The target was a toxin of the RelE/ParE family, from a type II toxin-antitoxin system of Actinomycetes. The site lay along a helix bearing both charged and hydrophobic side chains and continued into the stretch just beyond it.

The target sequence was: MSDTWRWEYDPDEAHVVAGLPSHLIGEVERIASELVDLATMGVDVTDLGKGPHPGVPGGLRRLGIGGDGWLYFLAMPRLRLIVITRVIPPYEDL

The binder was an antibody Fv, which started as: VH: QVQLVQSGAEVKKPGASVKVSCKAFGYTFTLDQIHWVRQAPGQGLEWVGWIMTNSGIINYAQKFQGRVTMTRDTSISTAYMELSRLRSDDTAVYYCARHIIGSRYLNIWGQGTMVTVSS VL: DIQMTQSPSSVSASVGDRVTIACRASESVSNYLNWYQQRPGKAPQLLIYVASNLESGVPSRFSGSGSGTDFTLTINSLQPEDFATYYCQQNANGRGTFGGGTKLEIK

Structure prediction before any mutation:
Amino acid sequence: MSDTWRWEYDPDEAHVVAGLPSHLIGEVERIASELVDLATMGVDVTDLGKGPHPGVPGGLRRLGIGGDGWLYFLAMPRLRLIVITRVIPPYEDL
Amino acid sequence: QVQLVQSGAEVKKPGASVKVSCKAFGYTFTLDQIHWVRQAPGQGLEWVGWIMTNSGIINYAQKFQGRVTMTRDTSISTAYMELSRLRSDDTAVYYCARHIIGSRYLNIWGQGTMVTVSS
Amino acid sequence: DIQMTQSPSSVSASVGDRVTIACRASESVSNYLNWYQQRPGKAPQLLIYVASNLESGVPSRFSGSGSGTDFTLTINSLQPEDFATYYCQQNANGRGTFGGGTKLEIK
Repeated sequence: MSDTWRWEYDPDEAHVVAGLPSHLIGEVERIASELVDLATMGVDVTDLGKGPHPGVPGGLRRLGIGGDGWLYFLAMPRLRLIVITRVIPPYEDL
Repeated sequence: QVQLVQSGAEVKKPGASVKVSCKAFGYTFTLDQIHWVRQAPGQGLEWVGWIMTNSGIINYAQKFQGRVTMTRDTSISTAYMELSRLRSDDTAVYYCARHIIGSRYLNIWGQGTMVTVSS
Repeated sequence: DIQMTQSPSSVSASVGDRVTIACRASESVSNYLNWYQQRPGKAPQLLIYVASNLESGVPSRFSGSGSGTDFTLTINSLQPEDFATYYCQQNANGRGTFGGGTKLEIK
């Protein structure tokens, strides 16, 4: 398990996903799980998605969810940790 | 609309190489993976590998390691698969397919490219 | 690599029948198992993802179940457009391995 990554909500589940429909929370957790699996395989997850600066790895990054929604994450390779920090639901789930 | 459009059919002799292209429309190409899957006539689907379109990191099926090269050109939203040292059992339809990170499935497929290897 | 075994390799059935197709993995794939439908001369299309979720636009007569190593696709009340080949695929280890396929033919 020493090379295994994990994920968590930051600051916690309630702050990040409270009030979202259960199908969207399921999708958030599938995305988080795949990020962990890719990182554990050696993929540089600090380079996935869109970051704060075009073409620059690292920082708070975002991935699409539900078409036009966004999931925000931060990868911390030293800790082997991915944190999910914010979800902007797609328009149909507002 | 979201779609993947592949290059046209190819006829090759044994020992040659083929390079198939897969151009993406209607979405941000650099956010996910492109998988390549082939299907010999009358046979099932066979996974060839994937490429991360943002970074170019690849993962090939062991069977194709050393003969396949996957690349992309982000300026034209196009992925490529090149297969070298072709033999007759490489005759197949080659598909590209989109894998959105987090989905765990291939939701958009190209139309396929027939590659025929014959002497 | 994870081996995916589908059974049966083919089945003959009539419109209105119920058909069940099995897929077995050589090791656990959790619930990361997908089903694709392929009509003759066409690219495959996603049917069911992550064991049991129907893709948008897929009729409710299709259902998927299972976890770990054993999965099933069920088609209730077959329609003429359902005669096709069906493939399972695992995506648990970053290497999208397919089963051998099941051809569903009109009896």

All structures and binding outcomes here were computed, and none was tested by experiment. Binder residues carry VH or VL and are numbered sequentially along each chain, without an antibody numbering scheme; residues with no prefix belong to the target.

In the starting model, CDR-H3 lay against the helix around E34, while CDR-L1 and CDR-L2 reached S33 and R30. Each candidate was made from the running best, initially this starting design, and compared with it.

When VH L31Y went into CDR-H1, predicted affinity held, and the change was not kept. The leucine had made no consistent contact, whereas the tyrosine rested against G49 and K50. Reaching this edge of the site with a larger ring apparently brought no net benefit.

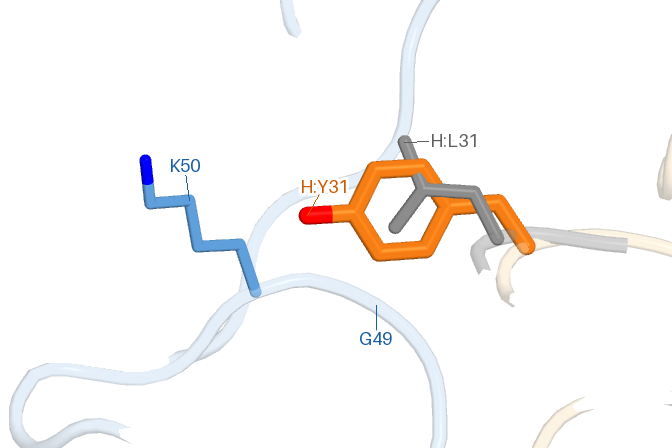
VH L31Y is shown with G49 and K50, with the old side chain in gray, the new one in orange and target residues in blue. Each close-up shows one of several predicted models, with close polar atoms joined by dashes; the text counts only contacts that most of the models share.

Checked in silico, VH H99R in CDR-H3 looked like a large downgrade. The histidine had hydrogen-bonded to E34, and with arginine the binder could not be placed reliably. Arginine might seem a natural partner for glutamate, but it is much longer than histidine, so the geometry probably mattered more than the added charge.

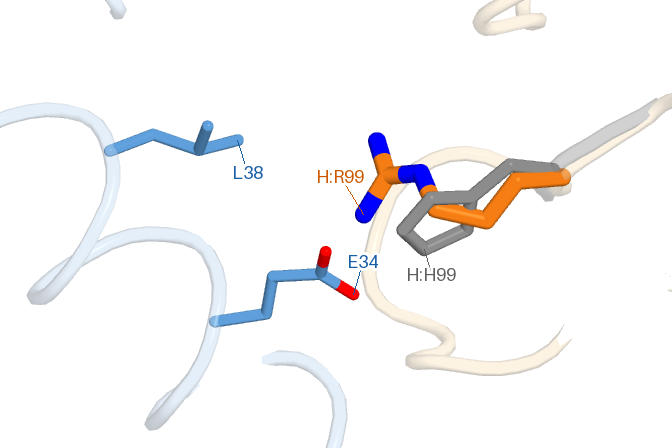
VH H99R is laid onto the earlier design's pose, with target E34 and L38.

With VH G102L, also in CDR-H3, the binder was expected to bind far less tightly. The glycine had hydrogen-bonded to E34 through its backbone, and the leucine candidate gave no trustworthy complex. Such a bond brings the main chain close to the helix, which likely left little room for a side chain.

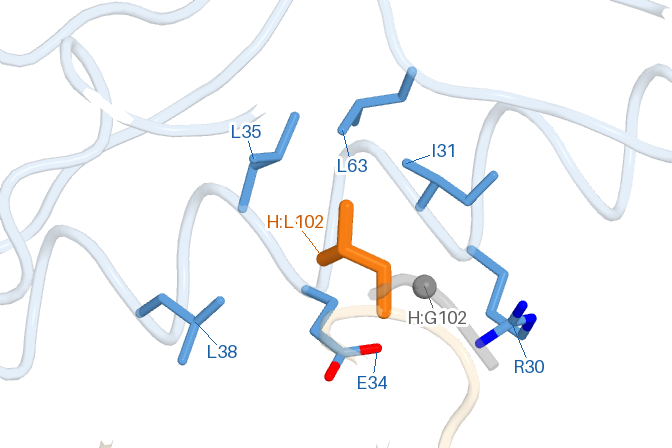
VH G102L is shown with target R30, I31, E34, L35, L38 and L63.

The binder bearing VH N54D in CDR-H2 was predicted to engage the target much less tightly than the running best. The asparagine had grazed D47 and L48, and the aspartate version had no dependable binding mode. The two side chains are nearly the same size, so I suspect the cost came from placing a negative charge near D47 while removing the amide's hydrogen-bond donor.

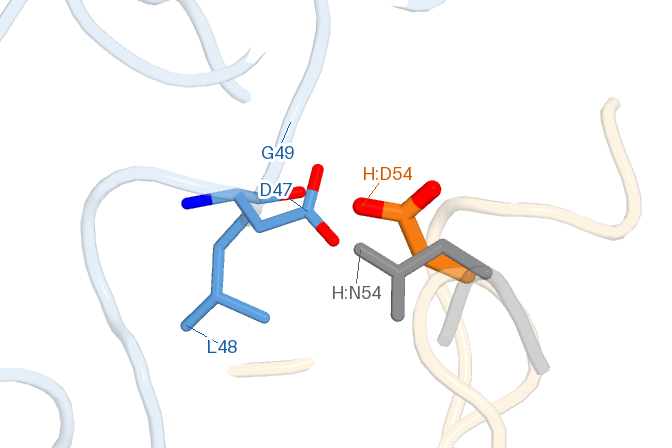
VH N54D is overlaid on the earlier design's pose, beside target D47, L48 and G49.

Putting VL Y32S into CDR-L1 lowered predicted affinity. The tyrosine had formed a hydrogen bond with S33, and without it the binder's placement became uncertain. Serine retains a hydroxyl but holds it much closer to the backbone, presumably too far from the helix to do the same job.

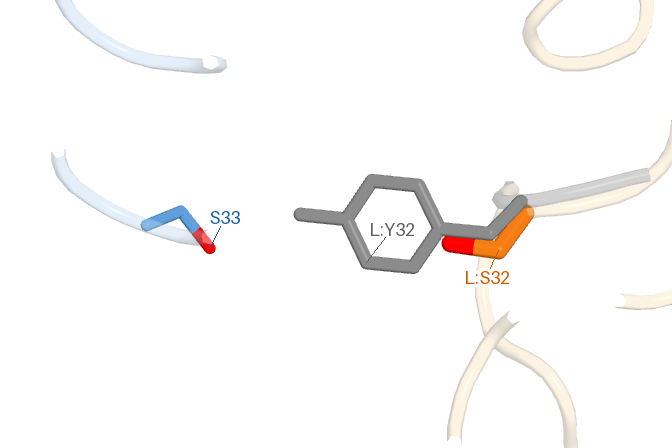
VL Y32S is superimposed on the earlier design's pose, with target S33.

In the calculations, VH S55M in CDR-H2 came out as a severe downgrade. The serine had only brushed D47, and no convincing complex emerged with methionine. That faint contact hardly explained so large a loss, although a long nonpolar side chain may have fitted poorly beside this acidic stretch.

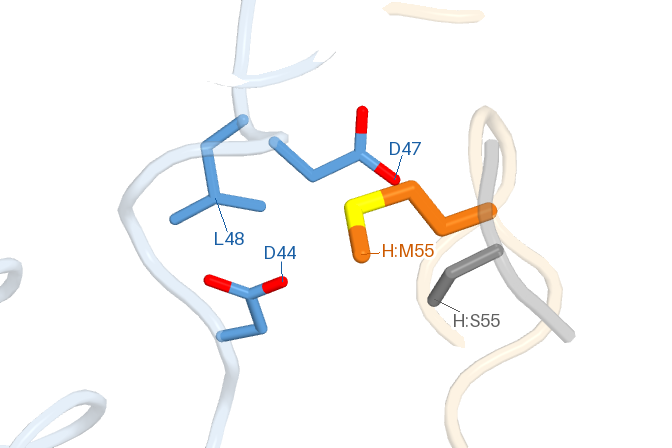
VH S55M is shown near target D44, D47 and L48.

With VH R104Y in CDR-H3, binding was expected to weaken. The arginine had hydrogen-bonded to S33, lain against E34 and formed a salt bridge with D37; the tyrosine candidate could not be positioned with confidence. Tyrosine can pack and donate a hydrogen bond, but it lacks the positive charge that probably suited this acidic face of the helix.

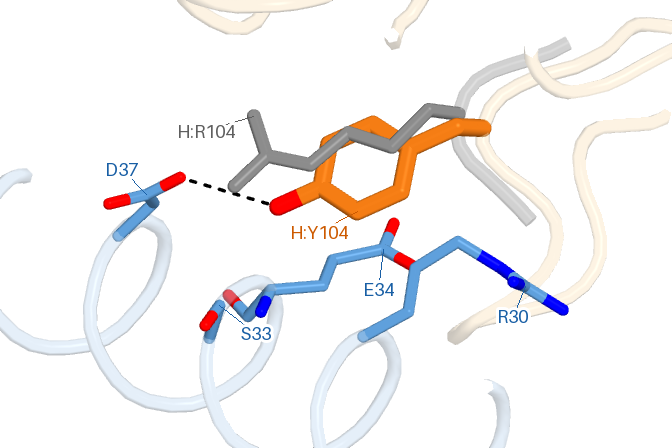
VH R104Y is shown with target R30, S33, E34 and D37.

The candidate carrying VL Y49D, a framework change, was modelled as binding less tightly than the running best. The tyrosine had made glancing contact with R30, and the aspartate left the binding mode unresolved. An acid near arginine sounds attractive, but this short side chain may not have reached it, and the ring may also have supported the neighbouring loops.

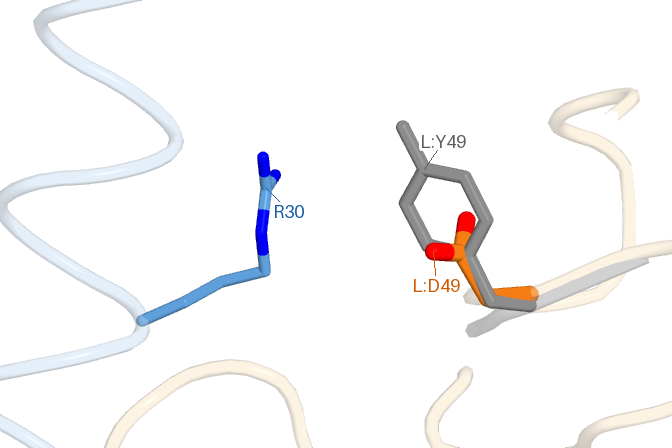
VL Y49D is shown beside target R30.

When VH T28Y was introduced into CDR-H1, computed affinity stayed about level, and the threonine was retained. Neither residue made a lasting contact with the target. The position seemed to lie too far out for extra bulk to matter.

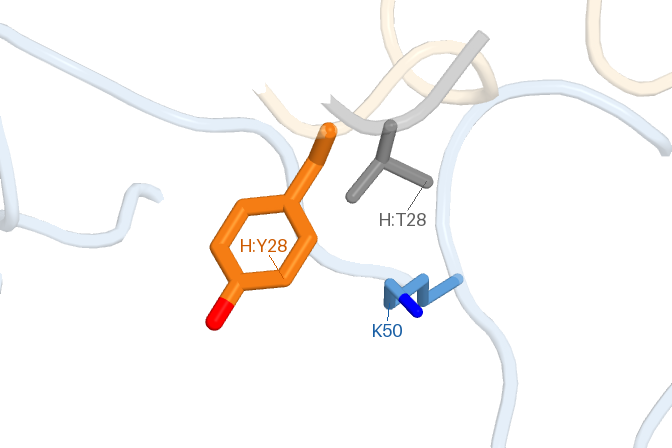
VH T28Y is shown with target K50.

Assessed in silico, VL N93T in CDR-L3 looked like a wash. Asparagine and threonine each just skimmed M41, so trading one small polar side chain for another left this marginal contact much as it had been.

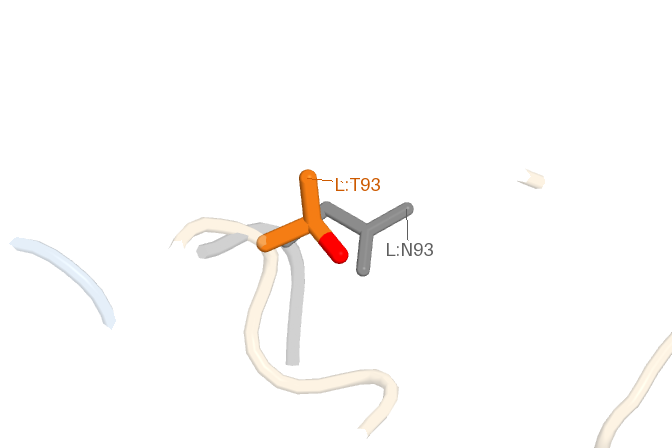
VL N93T is shown with no target residue close enough to be drawn.

With VH G102V in CDR-H3, the binder was expected to bind much more weakly. Where glycine had offered its backbone to E34, valine gave no credible bound arrangement. Being smaller than leucine did not rescue it, which suggested either very tight space against the helix or a loop conformation that favored glycine.

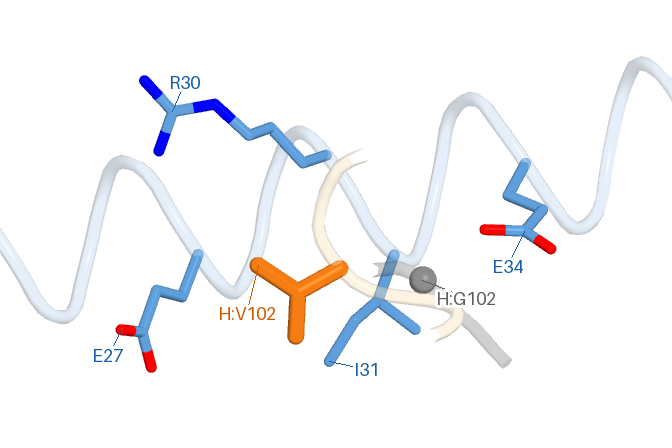
VH G102V is shown with target E27, R30, I31 and E34.

The binder bearing VH L31I was predicted to engage the target about as tightly as the running best, and was set aside. Like leucine, isoleucine found no stable contact. Together with the tyrosine result, this marked the CDR-H1 position as tolerant, at least of bulky side chains.

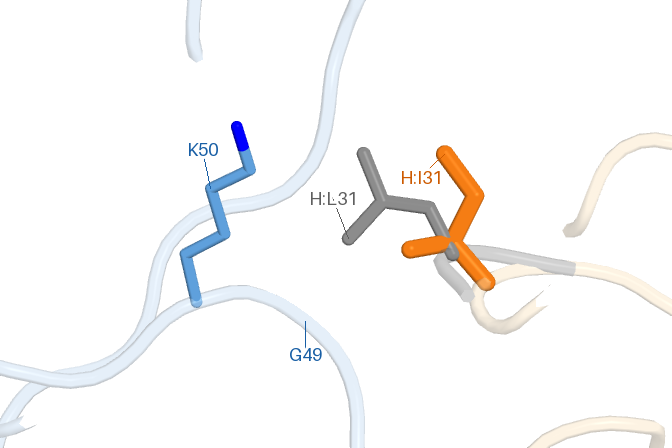
VH L31I is shown near target G49 and K50.

When VL Y32G was placed in CDR-L1, predicted affinity fell. The change removed the side chain that had hydrogen-bonded to S33, and the resulting complex was poorly defined. Glycine may have loosened the loop, but since serine had also fared worse, the missing reach and bulk of tyrosine offered the simpler explanation.

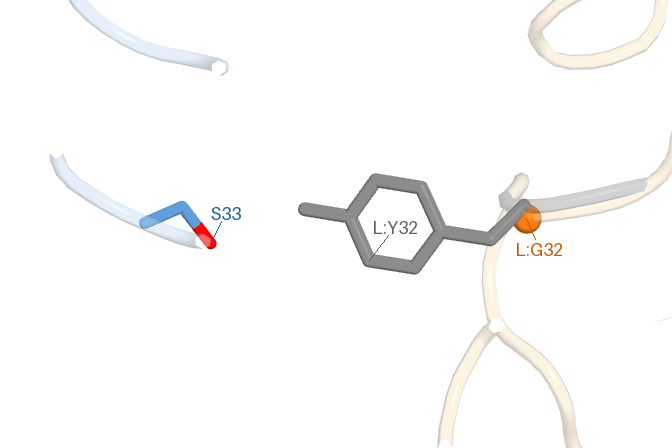
VL Y32G is laid onto the earlier design's pose, with target S33.

On computation, VH I101V in CDR-H3 looked like a major downgrade. The isoleucine had nestled against L38, and with valine no reliable placement was found. The two differ by a single methylene, so the size of the loss suggested that this hydrophobic contact depended on a close fit.

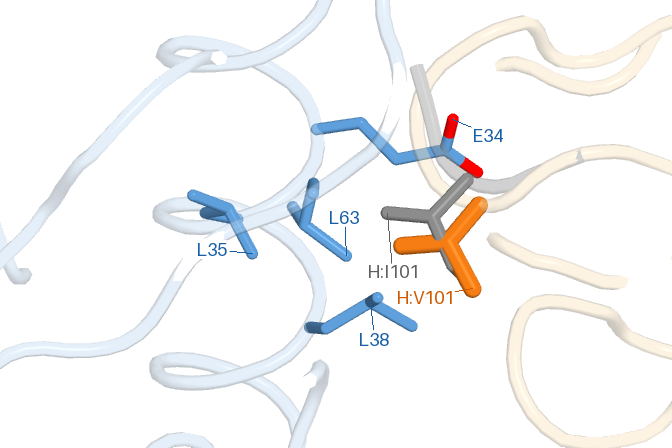
VH I101V is overlaid on the earlier design's pose, with target E34, L35, L38 and L63.

With VH Q33L in CDR-H1, the binder was expected to bind more tightly, and this candidate became the running best. The glutamine had lightly touched L38, while the leucine had no persistent target contact, so its own contacts did not explain the gain. Elsewhere, VH R104 now leaned on R30 and hydrogen-bonded to the backbone of S33. The leucine may have acted indirectly, by helping to seat CDR-H3.

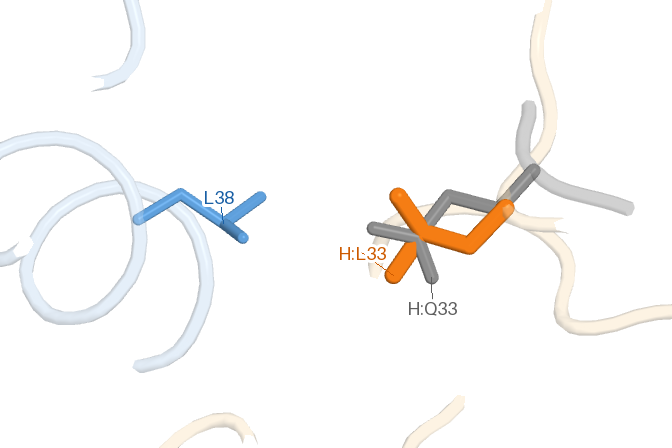
VH Q33L is shown with target L38.

The binder bearing VH M52L on top of VH Q33L was predicted to engage more tightly than the running best, and took its place. At this CDR-H2 position, both methionine and leucine sat against V43 and L48. With the partners unchanged, the gain plausibly came from fit: leucine is branched and less flexible, and may have settled onto this hydrophobic patch at a lower cost.

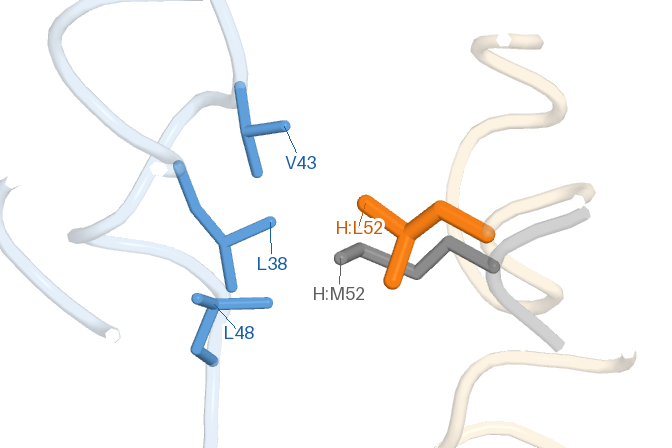
VH M52L is shown with target L38, V43 and L48.

When VL G94L was added to VH Q33L/M52L, predicted affinity rose, and the change was carried forward. The CDR-L3 glycine had made only slight contact with M41, whereas the leucine lay against E34 and L38. VH H99 also gained packing against E34, and VH R104 gained a backbone hydrogen bond to it. The leucine seemed to fill unused space beside the helix and may have steadied CDR-H3 as well.

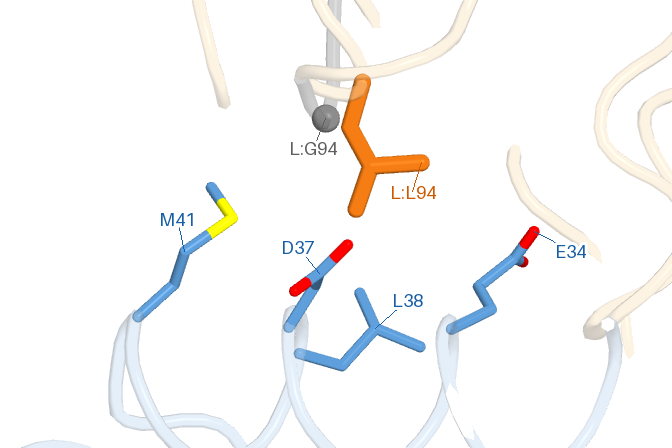
VL G94L is shown with target E34, D37, L38 and M41.

Checked in silico, VL L94R looked like a steep downgrade, so the leucine stayed. In place of its packing against E34 and L38, arginine yielded no well-defined complex. Although E34 and D37 were nearby, a long charged side chain was probably hard to accommodate next to L38 and M41.

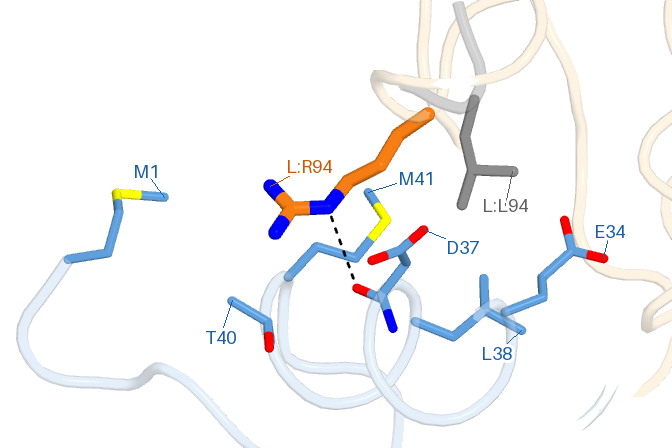
VL L94R is shown with target M1, E34, D37, L38, T40 and M41.

The best design overall combined VH Q33L/M52L with VL G94L. It was predicted to bind far better than the start, and its interface was modelled with confidence.

Its sequence was: VH: QVQLVQSGAEVKKPGASVKVSCKAFGYTFTLDLIHWVRQAPGQGLEWVGWILTNSGIINYAQKFQGRVTMTRDTSISTAYMELSRLRSDDTAVYYCARHIIGSRYLNIWGQGTMVTVSS VL: DIQMTQSPSSVSASVGDRVTIACRASESVSNYLNWYQQRPGKAPQLLIYVASNLESGVPSRFSGSGSGTDFTLTINSLQPEDFATYYCQQNANLRGTFGGGTKLEIK

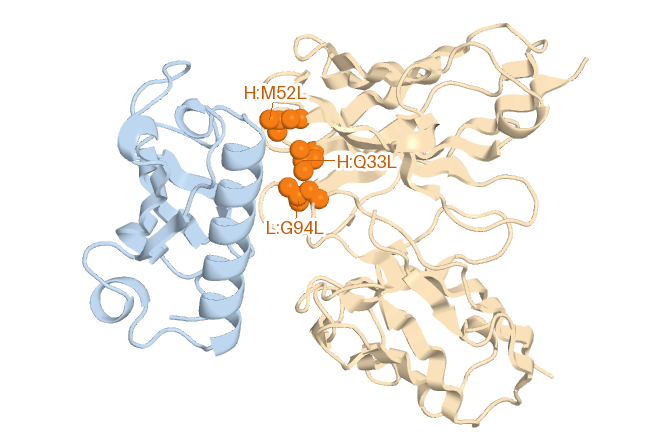
The whole final complex is shown with the target in pale blue, the binder in pale orange and the side chains that differ from the start as orange spheres.

Taken together, the predictions favored a binder that held CDR-H3 close to the helix around E34. That meant histidine at VH 99 to hydrogen-bond to the glutamate, glycine at VH 102 to let the backbone approach it, and isoleucine at VH 101, which had met L38 in the starting model. Arginine was preferred at VH 104, where it ended up forming salt bridges with E34 and D37. Toward R30, the models favored keeping the tyrosines at VL 32 and VL 49, with VL Y32 and VL V50 resting against that arginine in the final complex.

The hydrophobic part of the site was best served by leucine, at VL 94 against E34 and L38 and at VH 52 against V43 and L48, with another at VH 33 apparently helping indirectly. VH W50, VH I57 and VH N59 also covered this surface, though they were never varied. Beside D47, the preference was for small, neutral polar residues: VH S55, and VH N54, which hydrogen-bonded to the D47 backbone in the final model.

The predictions argued against bulk at VH 102 or VH 55, a shorter side chain at VH 101 or VL 32, and an acid at VH 54. They also discouraged adding a charge merely because its opposite lay nearby, as at VH 99, VL 49 and VL 94. The changes tried at VH 28, VH 31 and VL 93 made little difference. What the models favored was an intact polar network around E34, with well-fitted hydrophobic side chains beside it.